Researcher: This site on the saccharopine dehydrogenase related protein from Pediococcus argentinicus mixes aromatic side chains, glycine-rich loops and charges of both signs. A minibinder has to cover the greasy parts without stranding the polar groups between them.

The target sequence is: MMTNVLIIGATGGMGTFTTQNLLKETDYKITVFVRTPSKLPTDISENDRVTVVQGDATKVVELKSAMDNQDIVYANLGPWLKTEMANSIIEAMRQKELHRLIWIGCLGVDDEVPGKFGEWNKETLVPDGYLATETGAVRLIEASDLNYTIIRPSWLSDEDEVDYEVTRQGDLLTGTEVSRKSVADFVTKLIQDPNQHEKESIGLNKPGTDGDKPSWY

The starting binder, 70 residues long, is: MEERYEIKTFIDEEKGITIIIAVNVDTGKVYAYIIEKGKPPFMVPFKKPVNLEEVKDVDDAYDLAEELFY

Predicted complex (target, then binder):
């Protein structure tokens, strides 16, 4: 039986790398749901196993048009209208009887980032906006009936590496950085073994990066 | 020494979203402001280099913000 994967937000770095990894490592059929199809790399947009759907993740009807015969939904979306997009995805998945969701969140939504790094993180992410928006979306997903995994990456780098460690919900997250390729590797492996981390929130960081802030700041 | 910024503003009137991308031309640091109608605005600094001449409309701005955040 062939696995069908819906990727919402495939033009972002992690979404692109995840799509490319799945095409390389599996025979899965992939649907990519994107606002701007012309931004997709041609190795994705022209691949025979890829279906491209243009749409707006705040619109339930548009999401549903991409949700026929899907097994797993992976969402990696920008921070605008984040709670609206979470609500729309939850409702579209409910209507299409889809259950498995992998959601990219961010560090700090569980107050798990301690000490000076936690203080720096809150000050840098302007107090009333970004972290609150990301937290609101995560709480909607946690309250839903979906079989979710939430991923909380540390600050994202573009280093050409796969090097990460996992922290569980309830553990402190102290590593300050992780590459986009590392997060994509974790997601790619999770999609291939989707019974892992059901209804969990997983932190991801590069080992050896504990500090007060990411190294490039 | 005064820092200099290259700034572009993009407005999605339908959704009530404004995206402001500011590039410090001396350091190359990028800041993204997201303003959603009825919500507190927020700004996040980024390391990633940005060519603002390639950001021509609000759809480009959404795509750029997605690359900066994720």
């Amino acid at each position: 039986m062939m696995t069908n994967v819906l990727i919402i937000g495939a033009t972002g770095g992690m979404g692109t790398f995840t799509t490319q990894n799945l095409l390389k490592e599996t025979d899965y059929k992939i649907t990519v749901f994107v606002r701007t199809p012309s931004k997709l790399p041609t190795d994705i947009s022209e691949n025979d196993r890829v279906t491209v759907v243009q749409g707006d993740a705040t619109k339930v009807v548009e999401l549903k048009s991409a949700m026929d015969n899907q097994d797993i939904v992976y969402a990696n979306l920008g921070p605008w209208l984040k709670t609206e997009m979470a609500n729309s995805i939850i409702e579209a998945m409910r209507q299409k009887e889809l259950h498995r969701l992998i959601w990219i969140g961010c560090l700090g939504v569980d107050d798990e980032v301690p000490g000076k790094f936690g203080e720096w993180n809150k000050e840098t992410l302007v107090p009333d906006g970004y972290l609150a928006t990301e937290t609101g979306a995560v709480r909607l997903i946690e309250a839903s009936d979906l079989n979710y995994t939430i991923i909380r990456p540390s600050w994202l780098s573009d280093e050409d590496e796969v090097d990460y460690e996992v922290t569980r919900q309830g553990d402190l997250l102290t590593g300050t950085e992780v590459s986009r390729k590392s997060v994509a590797d974790f997601v790619t492996k999770l999609i291939q073994d989707p019974n892992q981390h059901e209804k969990e929130s997983i932190g991801l960081n590069k080992p050896g990066t504990d500090g007060d802030k990411p190294s490039w700041y | 020494m005064e820092e200099r910024y290259e700034i572009k503003t993009f407005i999605d009137e339908e959704k009530g979203i404004t995206i402001i991308i500011a590039v410090n031309v001396d350091t190359g640091k990028v800041y993204a402001y997201i303003i959603e109608k009825g919500k507190p605005p927020f700004m996040v600094p980024f390391k990633k280099p940005v060519n603002l001449e390639e950001v021509k409309d609000v759809d480009d701005a959404y795509d750029l913000a997605e690359e900066l955040f994720y």

Modeller: All structures and binding effects described here are computed predictions, not laboratory measurements. The binder's strands lie against target residues Pro79, Trp80, Leu81 and Tyr130. Its helix runs past the target's Arg35 and Lys39, and its last residue sits beside the target's Met14.

Researcher: What does L68T do, near the end of that helix?

Modeller: It underperforms the starting design in silico. Threonine keeps leucine's backbone hydrogen bond to target Arg180, but contacts with the target's Trp155, Asp158 and Tyr217 are lost elsewhere. Threonine's weaker preference for helices may contribute.

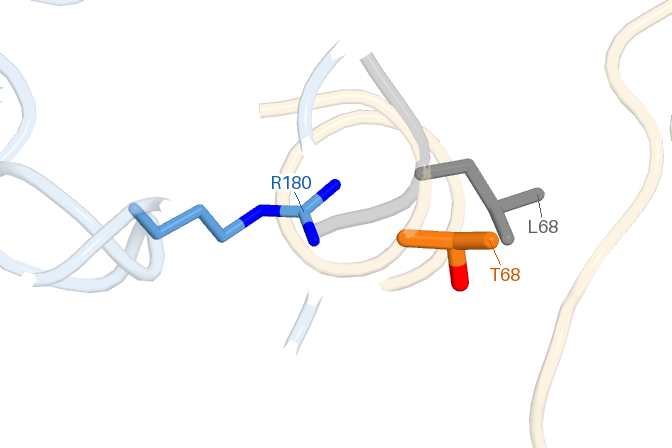
L68T beside target Arg180, with the old side chain gray, the new one orange and target residues blue. In every panel, a dashed line is a polar contact in that particular model; some don't hold up in repeat predictions, and the text doesn't count them.

Researcher: And Y70W, at the binder's tip?

Modeller: This mutant underperforms the start. Binder Tyr70 nestles among target residues including Met14, Leu77 and Ile104, and hydrogen bonds to Lys82 and Glu134. Tryptophan keeps the packing but trades those bonds for others to the target's backbone. Its larger ring may be harder to accommodate.

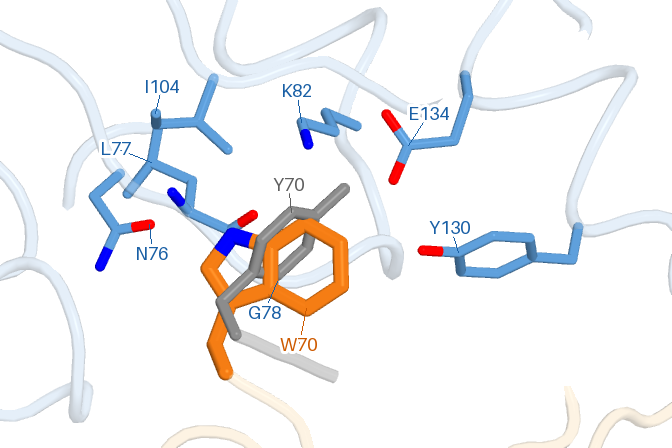
Y70W with target residues including Leu77, Lys82, Ile104 and Glu134.

Researcher: What about E36P together with Y70N?

Modeller: The pair underperforms too. On the third strand, binder Glu36 rests on target Trp80 and hydrogen bonds to the Leu81 backbone, whereas proline makes no lasting contact. Binder Asn70 packs less than tyrosine but adds bonds to the target's Gly13 and Leu77 backbone. Proline often disrupts strands, though this mutant cannot separate the swaps.

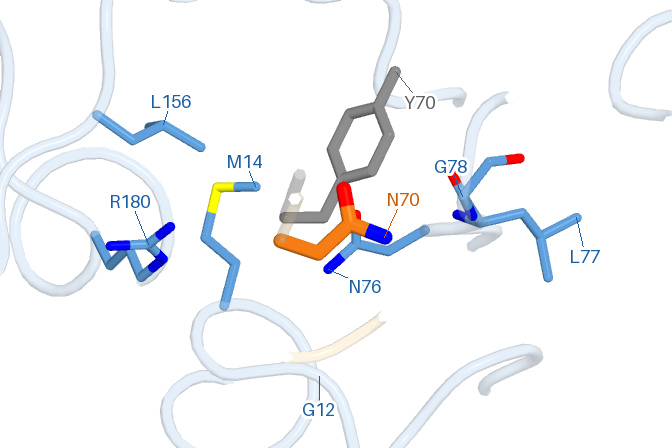
Y70N with target Met14, Asn76, Leu77 and Arg180.

Researcher: How does Y62D with Y70L fare?

Modeller: In silico it underperforms the start. Binder Tyr62 lies against the target's Arg35 and Trp80. Aspartate still reaches both and forms a salt bridge with Arg35, while binder Asp63 loses its own. Binder Leu70 gives up tyrosine's side-chain hydrogen bonds and its packing against target Met14 and Ile104. Either swap could be responsible.

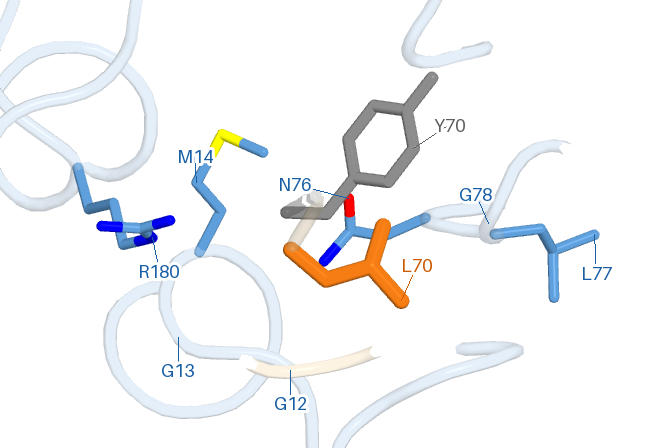
Y70L with target Gly13, Met14, Asn76 and Leu77.

Researcher: And F42M with E66K?

Modeller: That mutant underperforms by a wide margin, and its placement is too uncertain to describe new contacts. Originally, binder Phe42 covers the target's Pro79, Gly129 and Tyr130, while binder Glu66 bonds to target Thr11 and Arg35. Losing the ring, putting a positive charge near arginine, or both could plausibly unsettle the interface.

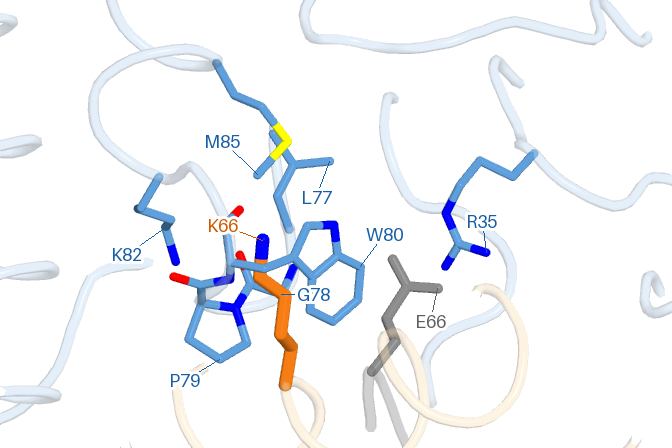
E66K, laid onto the earlier design's pose, with target Arg35, Pro79 and Trp80.

Researcher: What happens with K48Y, in the loop after the fourth strand?

Modeller: It performs about level with the start and is not kept. Lysine's salt bridge to target Asp158 goes, along with its nearness to the like-charged Arg180. Tyrosine leans on that aspartate and hydrogen bonds to the arginine, so gains and losses may cancel.

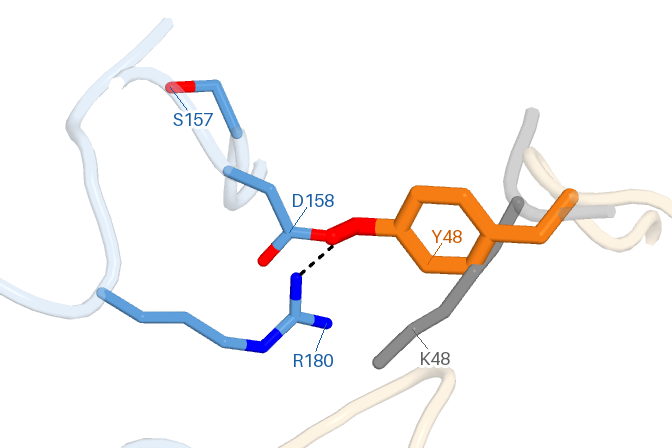
K48Y with target Ser157, Asp158 and Arg180.

Researcher: And K15N, in an earlier loop?

Modeller: It underperforms, with no reliable predicted arrangement. Binder Lys15 pairs with target Asp56 and lays its chain against Leu81. The shorter, neutral asparagine cannot form that salt bridge, which may explain the result.

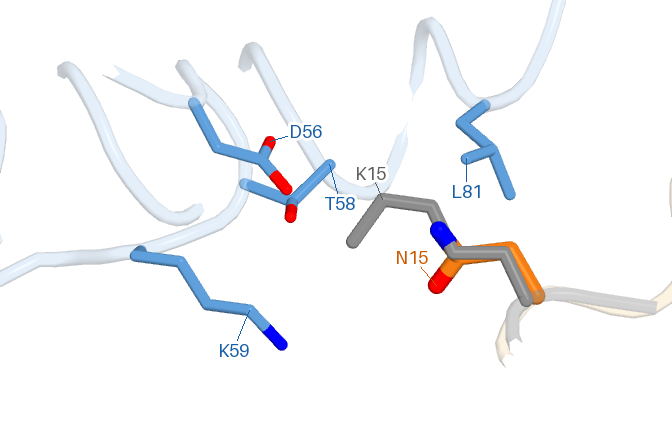
K15N with target Asp56, Thr58, Lys59 and Leu81.

Researcher: What does I17V do on the second strand?

Modeller: It outperforms the start in silico and becomes the best design so far. Isoleucine touches target Trp80 and Leu81, while valine, a carbon smaller, touches only Leu81. Binder Ala65 now reaches target Pro79, and binder Asp59 takes over from Glu66 in pairing with target Arg35. The trimming may let the helix settle differently.

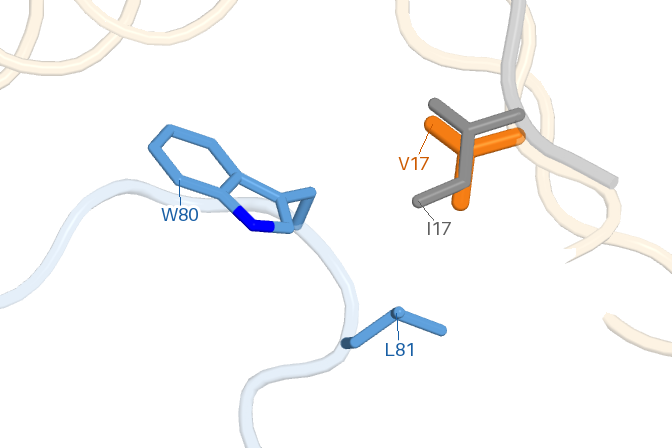
I17V with target Trp80 and Leu81.

Researcher: What about adding V58Y and Y62E in the helix?

Modeller: Together they heavily underperform the best design so far. Binder Val58 has no lasting target contact, and tyrosine there only grazes target Trp80. Binder Glu62 keeps tyrosine's partners, target Arg35 and Trp80, and adds polar bonds to them. However, binder Asp59 and Asp63 lose salt bridges to target Arg35 and Lys39, respectively. Crowded acids may compete, though the contacts hardly explain so large a drop.

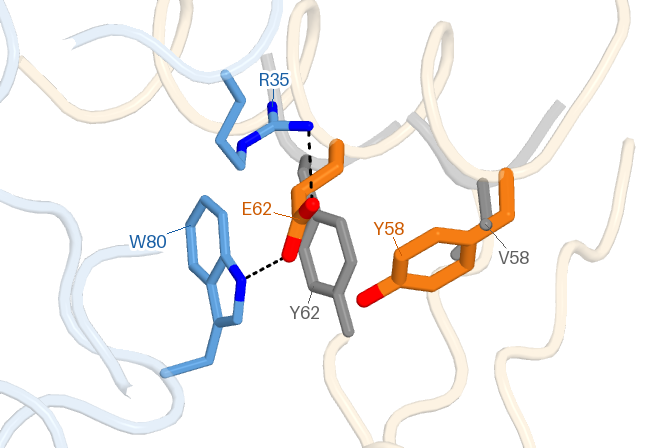
Y62E and V58Y with target Arg35 and Trp80.

Researcher: And Y70N as a single swap?

Modeller: This mutant outperforms the best design so far, so Y70N is carried forward with I17V. Asparagine gives up tyrosine's hydrogen bonds to the target's Lys82, Tyr130 and Glu134. It keeps the backbone bond to target Met14, adds one to Gly13, and uses its side chain to bond to the Leu77 backbone. A small amide seems to suit these exposed backbone groups. That casts suspicion on E36P in the earlier pair, although that mutant also lacked I17V.

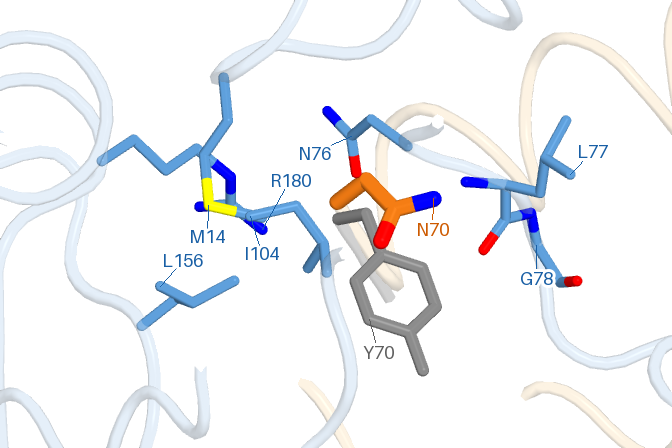
Y70N with target Met14, Asn76, Leu77 and Ile104.

Researcher: How do K15H and K47P do together?

Modeller: They underperform the new best by a large margin. Binder His15 touches target Thr58 and Leu81 but lacks the salt bridge to Asp56. Binder Lys47, in a loop, only brushes target Trp216 and Tyr217, and proline makes no steady contact. The binder's salt bridge to target Glu84 also goes. Lost charge pairing or a stiffened loop could be at fault.

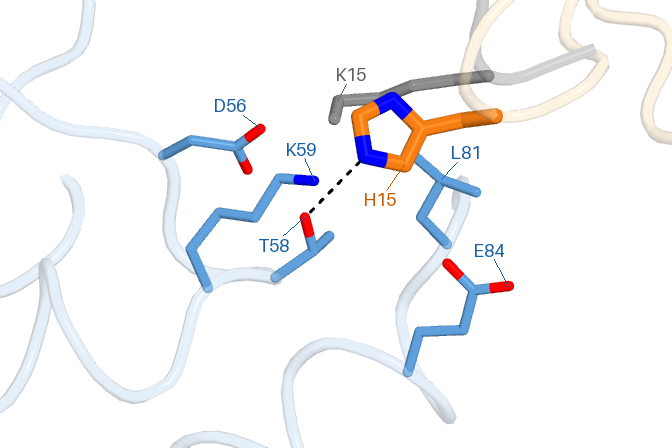
K15H with target Asp56, Thr58, Leu81 and Glu84.

Researcher: What about P40E?

Modeller: It roughly ties the best design so far and is not adopted. Proline and glutamate alike only skim target Gly129, so this loop position probably contributes little.

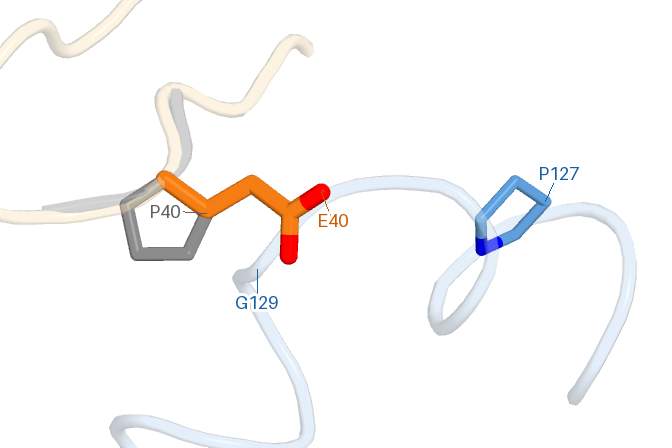
P40E with target Pro127 and Gly129.

Researcher: And L64V with E67K, both in the helix?

Modeller: In silico the pair outperforms the best design so far, and both swaps are kept. Binder position 64 has no steady target contact before or after. Binder Lys67 retains glutamate's backbone bond to target Arg180 and adds a hydrogen bond to the Thr11 backbone. Elsewhere, binder Phe69 gains target Trp80, while binder Asp63 lets go of target Arg35 and Thr36. Lysine's new bond may help, but neither swap is tested alone.

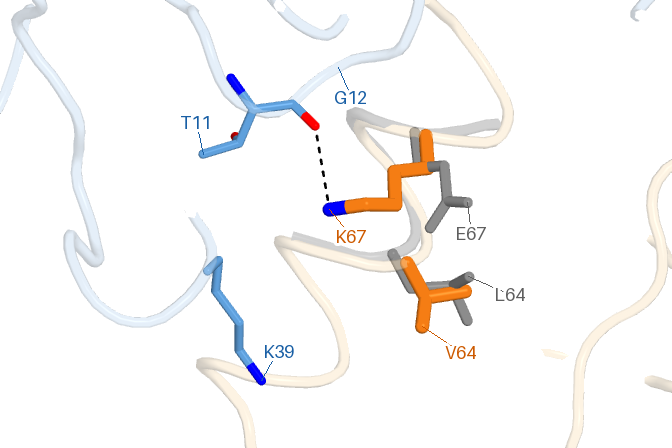
E67K and L64V with target Thr11, Gly12 and Lys39.

Researcher: What comes of V44I with K47P?

Modeller: It underperforms that design severely. Binder Val44, on the fourth strand, fits against the target's Leu125, Tyr130 and Trp155, whereas isoleucine contacts Pro79 instead. Binder Pro47 only grazes target Trp216, where lysine was well seated. The hydrophobic patch may lack room for an extra carbon, but proline could share the blame.

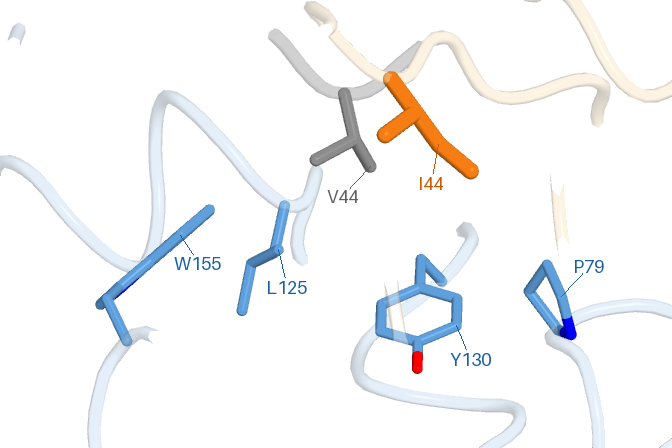
V44I with target Pro79, Leu125, Tyr130 and Trp155.

Researcher: And P40E combined with A65V?

Modeller: This mutant is on a par with the best design so far, which stays unchanged. Binder Glu40 loses proline's faint touch on target Gly129. Binder Val65 keeps alanine's contact with target Trp80 and adds Pro79, but binder Phe69 comes off that tryptophan. The packing may simply be redistributed.

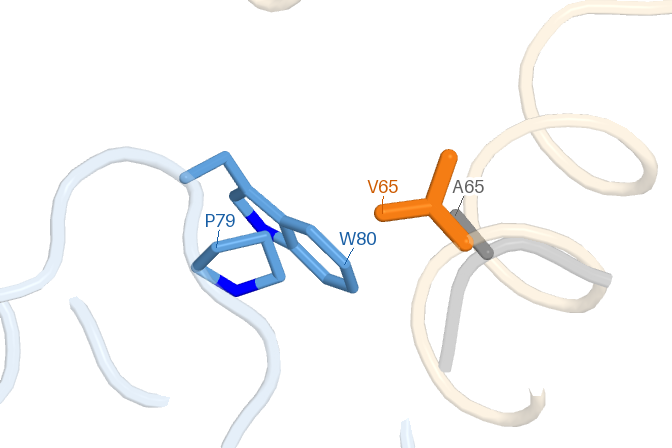
A65V with target Pro79 and Trp80.

Researcher: What do K15H and K47P do now that L64V and E67K are present?

Modeller: They underperform again in silico, though less sharply. Binder His15 keeps target Leu81 but replaces the salt bridge to Asp56 with a hydrogen bond. Binder Pro47 preserves the contact with target Trp216, while packing against the target's Met14, Thr124 and Leu125 is lost elsewhere. Weaker charge pairing may matter, but the swaps remain entangled.

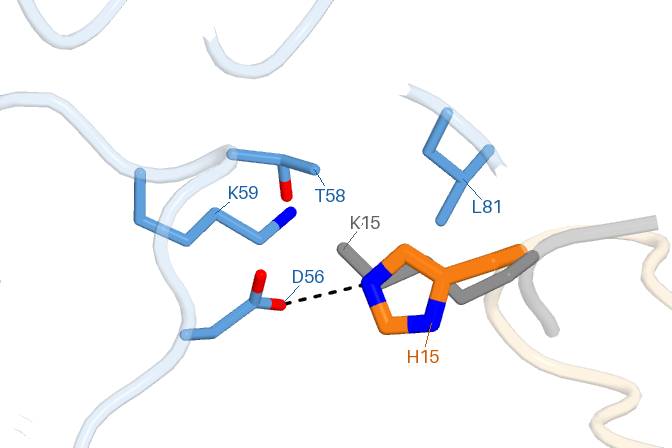
K15H with target Asp56, Thr58, Lys59 and Leu81.

Researcher: Which design is best overall?

Modeller: The one carrying I17V, L64V, E67K and Y70N. It far outperforms the start in silico, and its interface is predicted with confidence.

Its sequence is: MEERYEIKTFIDEEKGVTIIIAVNVDTGKVYAYIIEKGKPPFMVPFKKPVNLEEVKDVDDAYDVAEKLFN

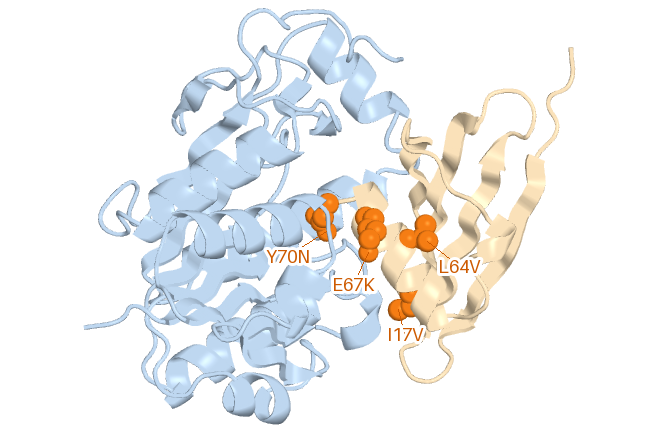
The whole final complex, with the target pale blue, the binder pale orange and side chains that differ from the start as orange spheres.

Researcher: So what does this target want from a binder?

Modeller: The predictions favor a closely fitted hydrophobic center. Binder Val17 meets target Leu81, where it does better than isoleucine. The binder's aromatic Phe42, Tyr62 and Phe69 cover the target's Pro79, Trp80 and Tyr130 between them, and binder Val44 fits the target's Leu125 and Trp155 patch.

Around that center, they favor specific polar partners: binder Lys15 for target Asp56, acids at binder positions 59 and 60 for target Arg35 and Lys39, and a small amide at binder position 70 for the target's loop backbone. Binder Lys67, which reaches target Thr11, is favored in company with Val64. Binder positions 40, 48 and 65 appear to tolerate the swaps tried.

The predictions argue against threonine at binder position 68, tryptophan at 70 and asparagine at 15. They also disfavor mutants with proline at 36 or 47, an acid at 62, or K15H, F42M, V44I or E66K, although those warnings come only from paired swaps.